# Mutational analysis of a minibinder against a DUF4160 protein

The binder covers a surface formed by a loop, a short strand and a helix of its target, a DUF4160 domain-containing protein from Cyanobacteriota. The starting design is a helical minibinder of 83 residues. All structures and binding effects described here are computed, and confirming them would take experiments.

Target sequence: MSKVLEDRKNNLFIYIYSDDHLPPHVHVFVGRKKSRSDKDIKISIGNDAIAPEILAAHPKIKNTDIRKAWELVADHQDELLIKWEEIHGSEKMEKGDH

Starting binder: MLSRRIRRAAYSLKRFLERMAREDPELFGEMAKAAEAFLRTGILPDEVFEEYLRKLPGDSLARKTIEWYLRYLRRELARQRAQ

The two are predicted to dock like this:
Amino acid sequence: MSKVLEDRKNNLFIYIYSDDHLPPHVHVFVGRKKSRSDKDIKISIGNDAIAPEILAAHPKIKNTDIRKAWELVADHQDELLIKWEEIHGSEKMEKGDH
Amino acid sequence: MLSRRIRRAAYSLKRFLERMAREDPELFGEMAKAAEAFLRTGILPDEVFEEYLRKLPGDSLARKTIEWYLRYLRRELARQRAQ
């Protein structure tokens, strides 16, 4: 797994796990991640003309943090898709979508 | 004629609005119809979206999602006209 983006002002940290499957998605943590079991927000990055979507969020995460996480992903969509492809290989993802 | 990218985004927006309208048809139903009309006519009905977006809290995730799609659609329509 790799930390791929951070927003220290809002205390948000974005990770991509190498063992995750499609669709392209990220795990966003409020505060520095300490273990894989920490509470997270799973957000699909979107693909092409599709907005990011909350896939799952731990119930104890505040709605304001979920919104800020969504905004962070939306603002960096192209960068996050590139990072996803670097970690998972773009060839498999592209062929699967076609 | 709408490009594949524009149609995909508009269809995704319509699907999102239909999901939201299941819980609040008064607030989201007209925007879902507007997205469908855009797909049929190629004319984005900005007036409808502007009216109903004002009814949503400025900070709501639903409003931000709709605004993301509208920004995308406007940008892509402008790009298509420039070609």
């Amino acid at each position: 797994m790799s930390k791929v983006l951070e927003d220290r002002k809002n205390n948000l940290f974005i990770y991509i796990y190498s063992d995750d499957h499609l669709p392209p998605h990220v795990h966003v943590f409020v505060g520095r991640k300490k273990s894989r079991s920490d509470k997270d927000i799973k957000i699909s990055i979107g693909n092409d003309a599709i907005a990011p979507e909350i896939l799952a969020a731990h119930p104890k995460i505040k709605n304001t943090d979920i919104r800020k996480a969504w905004e962070l992903v939306a603002d960096h969509q192209d960068e996050l898709l590139i990072k996803w492809e670097e970690i998972h290989g773009s060839e498999k993802m592209e062929k699967g979508d076609h | 004629m709408l490009s594949r990218r524009i149609r995909r985004a508009a269809y995704s927006l319509k699907r999102f609005l239909e999901r939201m309208a299941r819980e609040d048809p008064e607030l989201f139903g007209e925007m879902a119809k507007a997205a469908e009309a855009f797909l049929r006519t190629g004319i984005l009905p900005d007036e409808v979206f502007e009216e109903y977006l004002r009814k949503l809290p400025g900070d709501s995730l639903a409003r931000k999602t709709i605004e993301w799609y509208l920004r995308y659609l406007r940008r892509e329509l402008a790009r298509q006209r420039a070609q």

The target loop presents D48, A49, I50 and A51, the strand E53 and I54, and the helix R67, W70 and E71. The binder faces this surface mainly through helices 1 and 4. Mutations always refer to the binder, and each variant is built from and compared with the incumbent, the best design so far.

## Helix 1 along the target strand and loop

The first variant, R19T, replaces a helix 1 arginine that forms a salt bridge with target E53. The mutation is predicted to be detrimental to binding. No reliable pose emerges, perhaps because the short, neutral threonine cannot replace the charge pair.

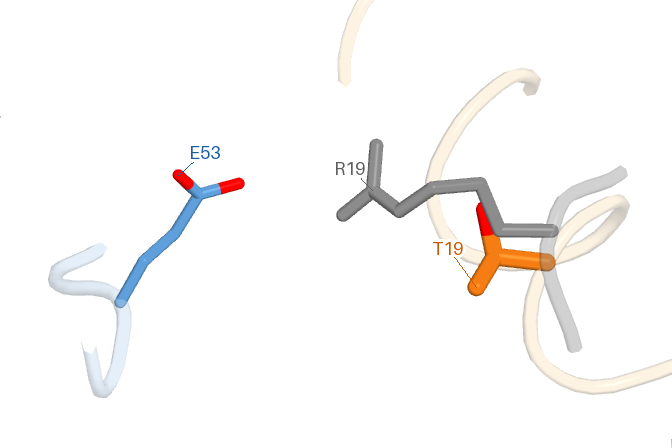
R19T near target E53, with the old side chain in gray, the new one in orange and the target in blue. The close-ups each come from a single predicted structure, whose polar contacts are dashed; the text counts only contacts that most of the models share.

S12H+I66V alters a helix 1 serine that grazes target A49 and I50, and a helix 4 isoleucine with no stable target contact. Predicted binding is higher, and this variant becomes the incumbent. H12 packs against target I50, binder L61 gains contact with target I54, and V66 stays uninvolved. The larger histidine plausibly fills space beside the loop, although the pair's effects cannot be separated.

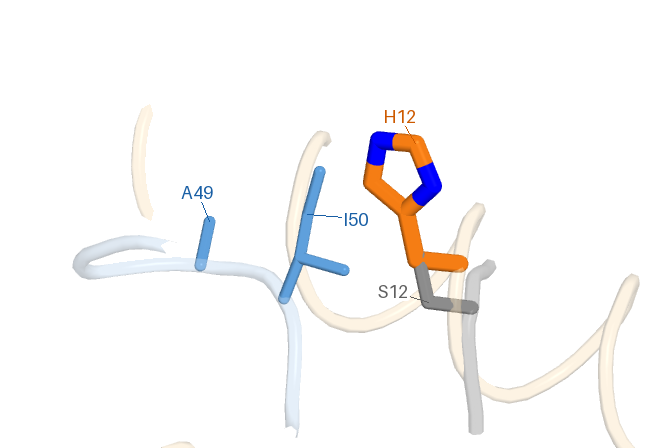
S12H beside target A49 and I50.

The binder is next changed by R5L, at a helix 1 arginine that pairs with target D48. What follows is a large predicted impairment of binding, with no dependable pose. Either the lost salt bridge or the arrival of a hydrophobic group at a polar site could be responsible.

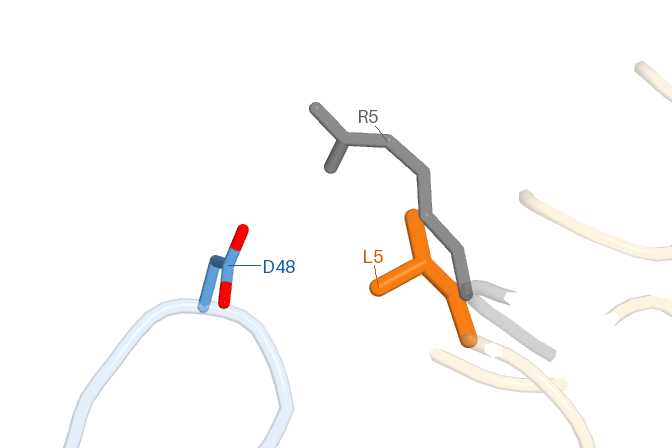
R5L beside target D48.

## Helix 4 across the target helix and loop

In D59T+K64T, the original loop aspartate rests on target R67, while the helix 4 lysine lies against target R67, W70 and E71, forming a salt bridge with the last. The pair is predicted to weaken binding. Both threonines hydrogen-bond to target R67, T59 through a backbone interaction, and T64 still touches target W70. These bonds apparently do not make up for the lysine's reach and charge.

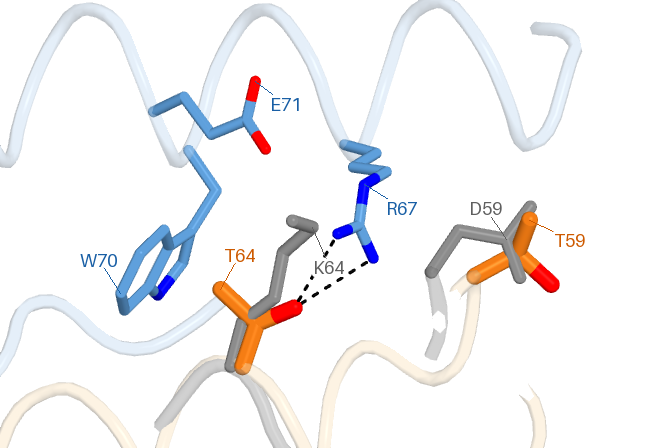
D59T+K64T with target R67, W70 and E71.

Y69F removes the hydroxyl from a helix 4 tyrosine that packs against target I50 and A51 and hydrogen-bonds to the latter's backbone. Computed binding is far lower, and the binder cannot be placed with confidence. Since the ring remains, the hydroxyl probably helps anchor this design on the loop.

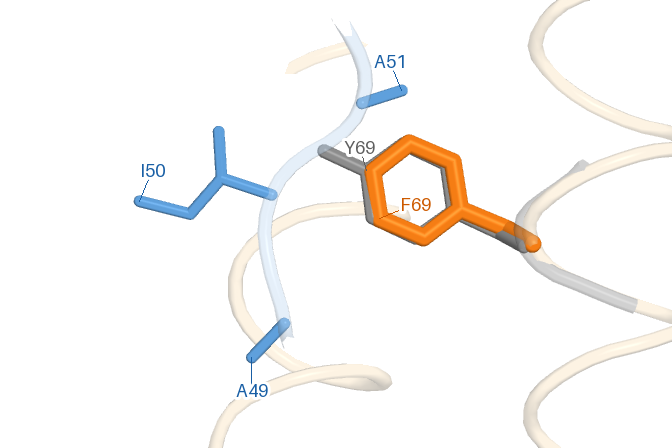
Y69F laid onto the incumbent's pose, with target A49, I50 and A51.

L61S+Y69L changes the same tyrosine along with a helix 4 leucine that contacts target I54 and W70. Severe impairment of binding is predicted, and no trustworthy pose results. Serine offers little nonpolar surface and leucine lacks the tyrosine's ring and hydroxyl, so either mutation could contribute.

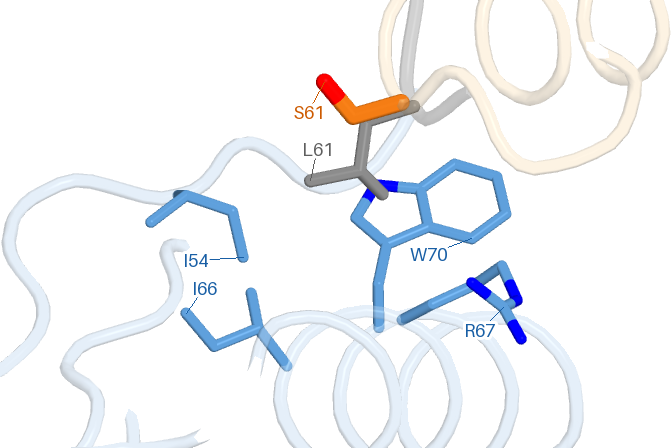
L61S laid onto the incumbent's pose, with target I54, I66, R67 and W70.

T65I+Y69N again replaces the loop-binding tyrosine, now with a change to a helix 4 threonine that only brushes target A51 and W70. The combination is expected to be strongly detrimental to binding. Its pose is unresolved. Asparagine can form hydrogen bonds but is probably too short to substitute for tyrosine, and the share due to T65I is unknown.

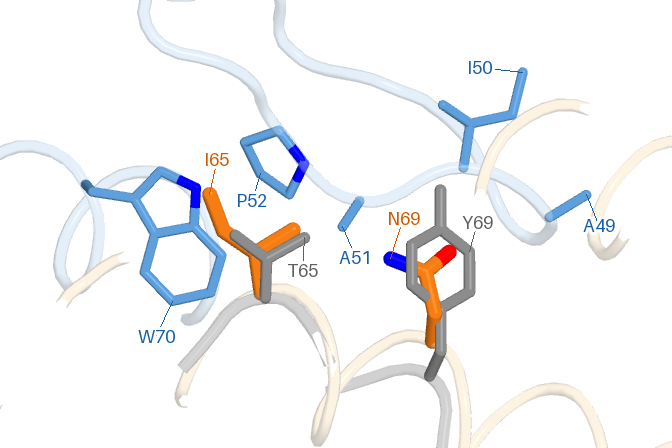
T65I+Y69N with target A49, I50, A51, P52 and W70.

## The charged rim

R5E+Y72F reverses the charge of the arginine paired with target D48. It also alters a helix 4 tyrosine that lies on target D48 and A49 and hydrogen-bonds to the former's backbone. Modelled binding is lower. E5 makes no lasting contact, F72 retains only packing against target D48, and binder K64 leaves target R67. Losing two polar links to the loop at once may explain the decline.

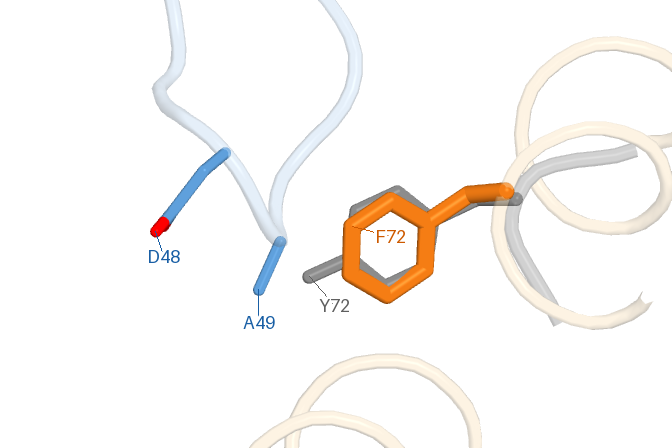
Y72F beside target D48 and A49.

R5L+A9R exchanges that arginine for leucine and enlarges a helix 1 alanine that sits on target A49. A large impairment of predicted binding follows, without a credible pose. R5L alone behaves similarly, so the result shows only that A9R does not rescue it.

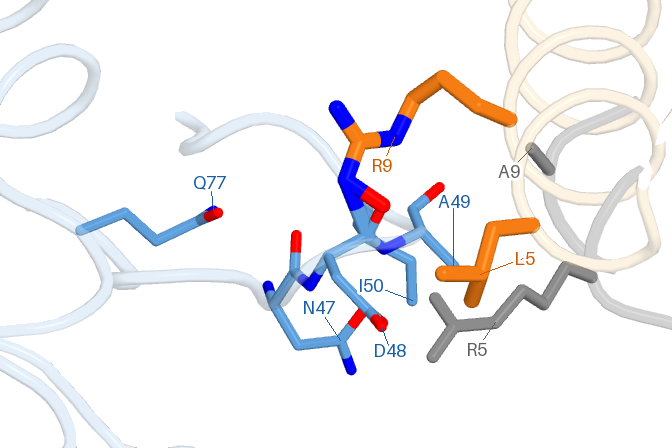
R5L+A9R with target N47, D48, A49, I50 and Q77.

H12R+K64L replaces the histidine on target I50 and the lysine spanning target R67, W70 and E71. The pair is predicted to be detrimental to binding. R12 still meets target I50, and L64 target R67 and W70, but the salt bridge to target E71 disappears. Binder A9 also loses its packing and Y72 its hydrogen bond. Nonpolar contact at position 64 may be insufficient, though R12 could also disturb the fit.

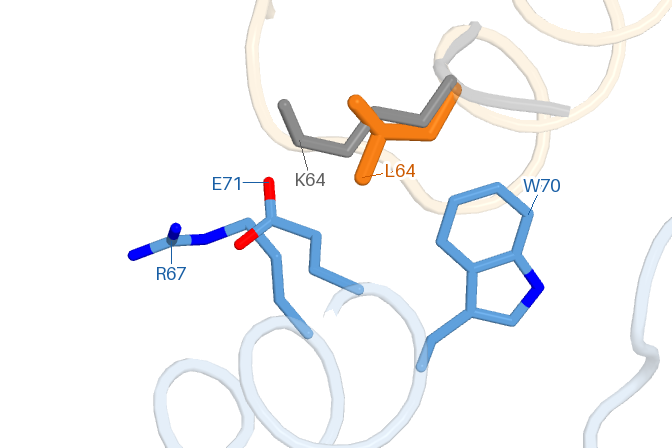
K64L with target R67, W70 and E71.

## The aromatic centre

W68F+Y69S shrinks adjacent helix 4 residues: the tryptophan covering target A49, I50, A51 and W70, and the tyrosine bonded to target A51. Predicted binding is lower. The binder adopts a different pose, with F68 against target I54, I66, R67 and W70, and S69 scarcely reaching target W70. The two original rings may therefore help hold the binder over the loop.

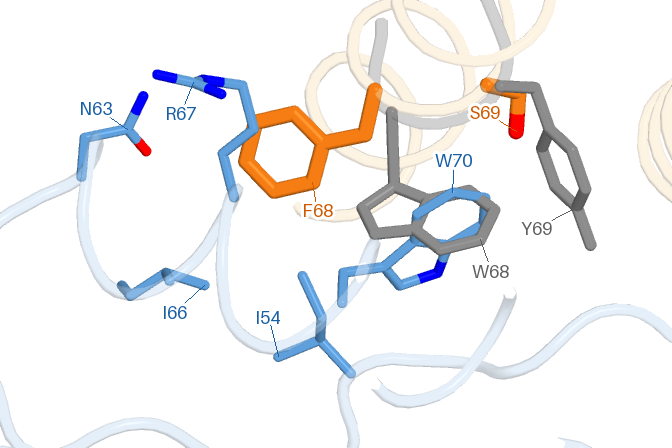
W68F+Y69S, with the old binder laid onto the new pose, beside target I54, N63, I66, R67 and W70.

H12I+T65L puts aliphatic side chains in place of the histidine on target I50 and the threonine near target A51 and W70. The computed result is a large impairment of binding. With no reliable pose, contacts cannot explain it, but added hydrophobicity is evidently not enough.

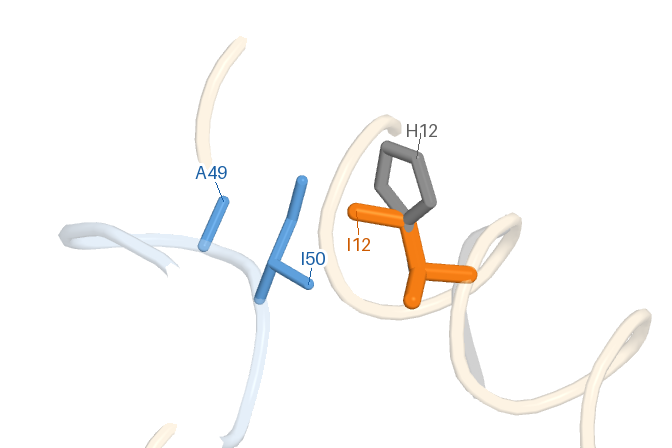
H12I laid onto the incumbent's pose, with target A49 and I50.

H12F+W68F converts the histidine and tryptophan that share target I50 into phenylalanines. This is predicted to be highly detrimental to binding, and no convincing pose is found. Both positions stay aromatic, suggesting that ring size or a ring nitrogen matters at one or both.

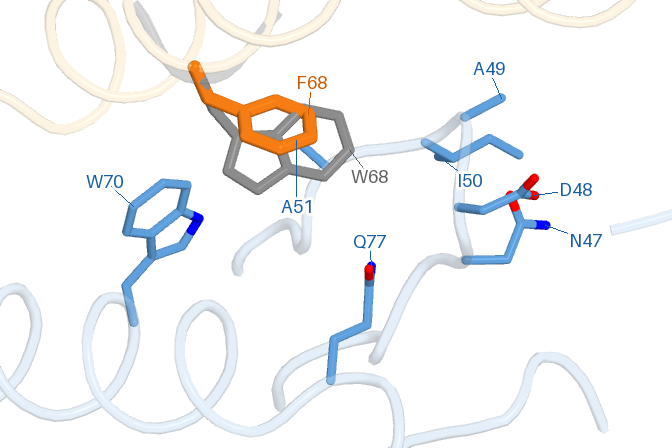
W68F laid onto the incumbent's pose, with target N47 to A51, W70 and Q77.

## The hydrophobic flank and the loop edge

A9I+L61I, still built on the S12H+I66V incumbent, changes the alanine on target A49 and the leucine on target I54 and W70. Predicted binding is higher, and both mutations are carried forward. The isoleucines keep those contacts, and I61 adds target I66 and R67. Binder R5 gains packing against target D48, while Y72 loses its contacts there and K64 leaves target R67. Isoleucine's branching may suit the hydrophobic flank better, although I9 could also contribute.

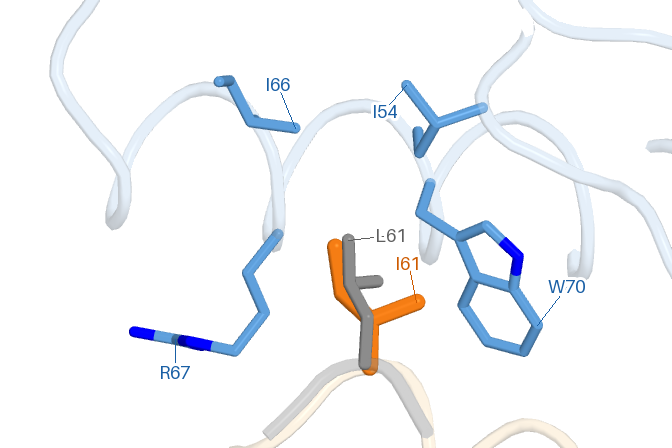
L61I with target I54, I66, R67 and W70.

The binder is then changed by I61Y, at the isoleucine lodged among target I54, I66, R67 and W70. What follows is a large predicted loss of binding, with no dependable pose. Tyrosine is probably too bulky or too polar for a site that accepts leucine and isoleucine.

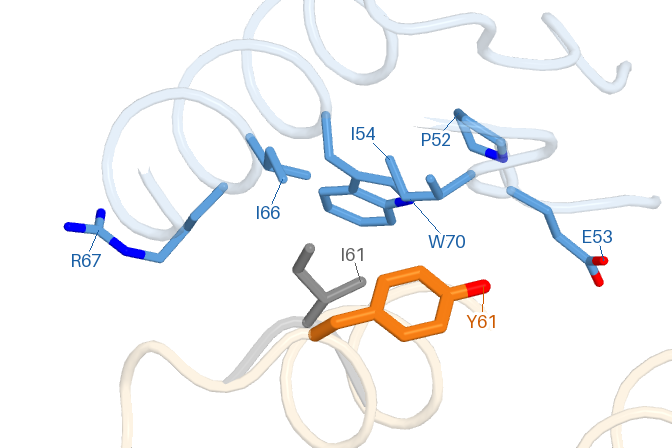
I61Y laid onto the incumbent's pose, with target P52, E53, I54, I66, R67 and W70.

R5E, now on its own, replaces the arginine that packs against and pairs with target D48. It is predicted to be beneficial for binding and is retained. E5 merely grazes target A49, but binder I9 reaches target I50, and W68 gains hydrogen bonds to the backbone of target N47 and D48. Binder R8 loses its loop contacts, and K64 its packing against target E71.

The salt bridge at position 5 is thus dispensable here, perhaps because the loop settles against other partners. The earlier R5L result may then reflect a preference for a polar side chain. R5E+Y72F differs in both background and accompanying mutation, so its decline cannot be assigned to Y72F alone.

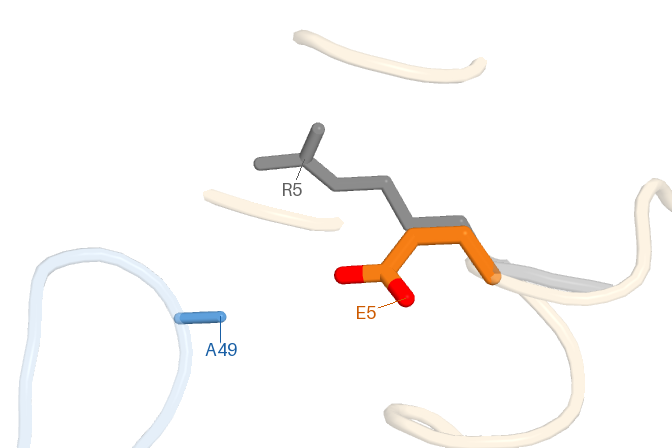
R5E near target A49, with the old binder laid onto the new pose.

## The interface as a whole

The best design carries R5E+A9I+S12H+L61I+I66V. It is predicted to bind far better than the starting design, and its interface is modelled with confidence.

Final binder: MLSREIRRIAYHLKRFLERMAREDPELFGEMAKAAEAFLRTGILPDEVFEEYLRKLPGDSIARKTVEWYLRYLRRELARQRAQ

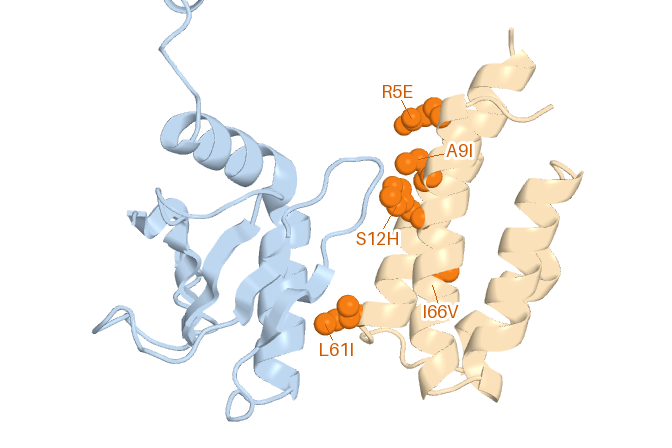
The final complex, with the target in pale blue, the binder in pale orange and side chains that differ from the start as orange spheres.

The predictions favor an interface carried by helix 4, with W68 and Y69 covering target I50 and A51. Every variant replacing either fares worse, although only Y69F is tested alone, and the final model shows Y69 packing without its earlier hydrogen bond. Position 61 suits a branched aliphatic residue against target I54 and W70, while I9 and H12 add packing on the loop from helix 1.

Around this centre, the predictions favor complementary charges: binder R19 with target E53, D59 with target R67, K64 with target E71, and R71 and R75 with target D48. Position 5 accepts arginine and, in the final background, does better with glutamate. The changes to avoid are leucine at position 5, tyrosine at 61, smaller residues at 68 and 69, and shorter, neutral side chains at 19 and probably 64.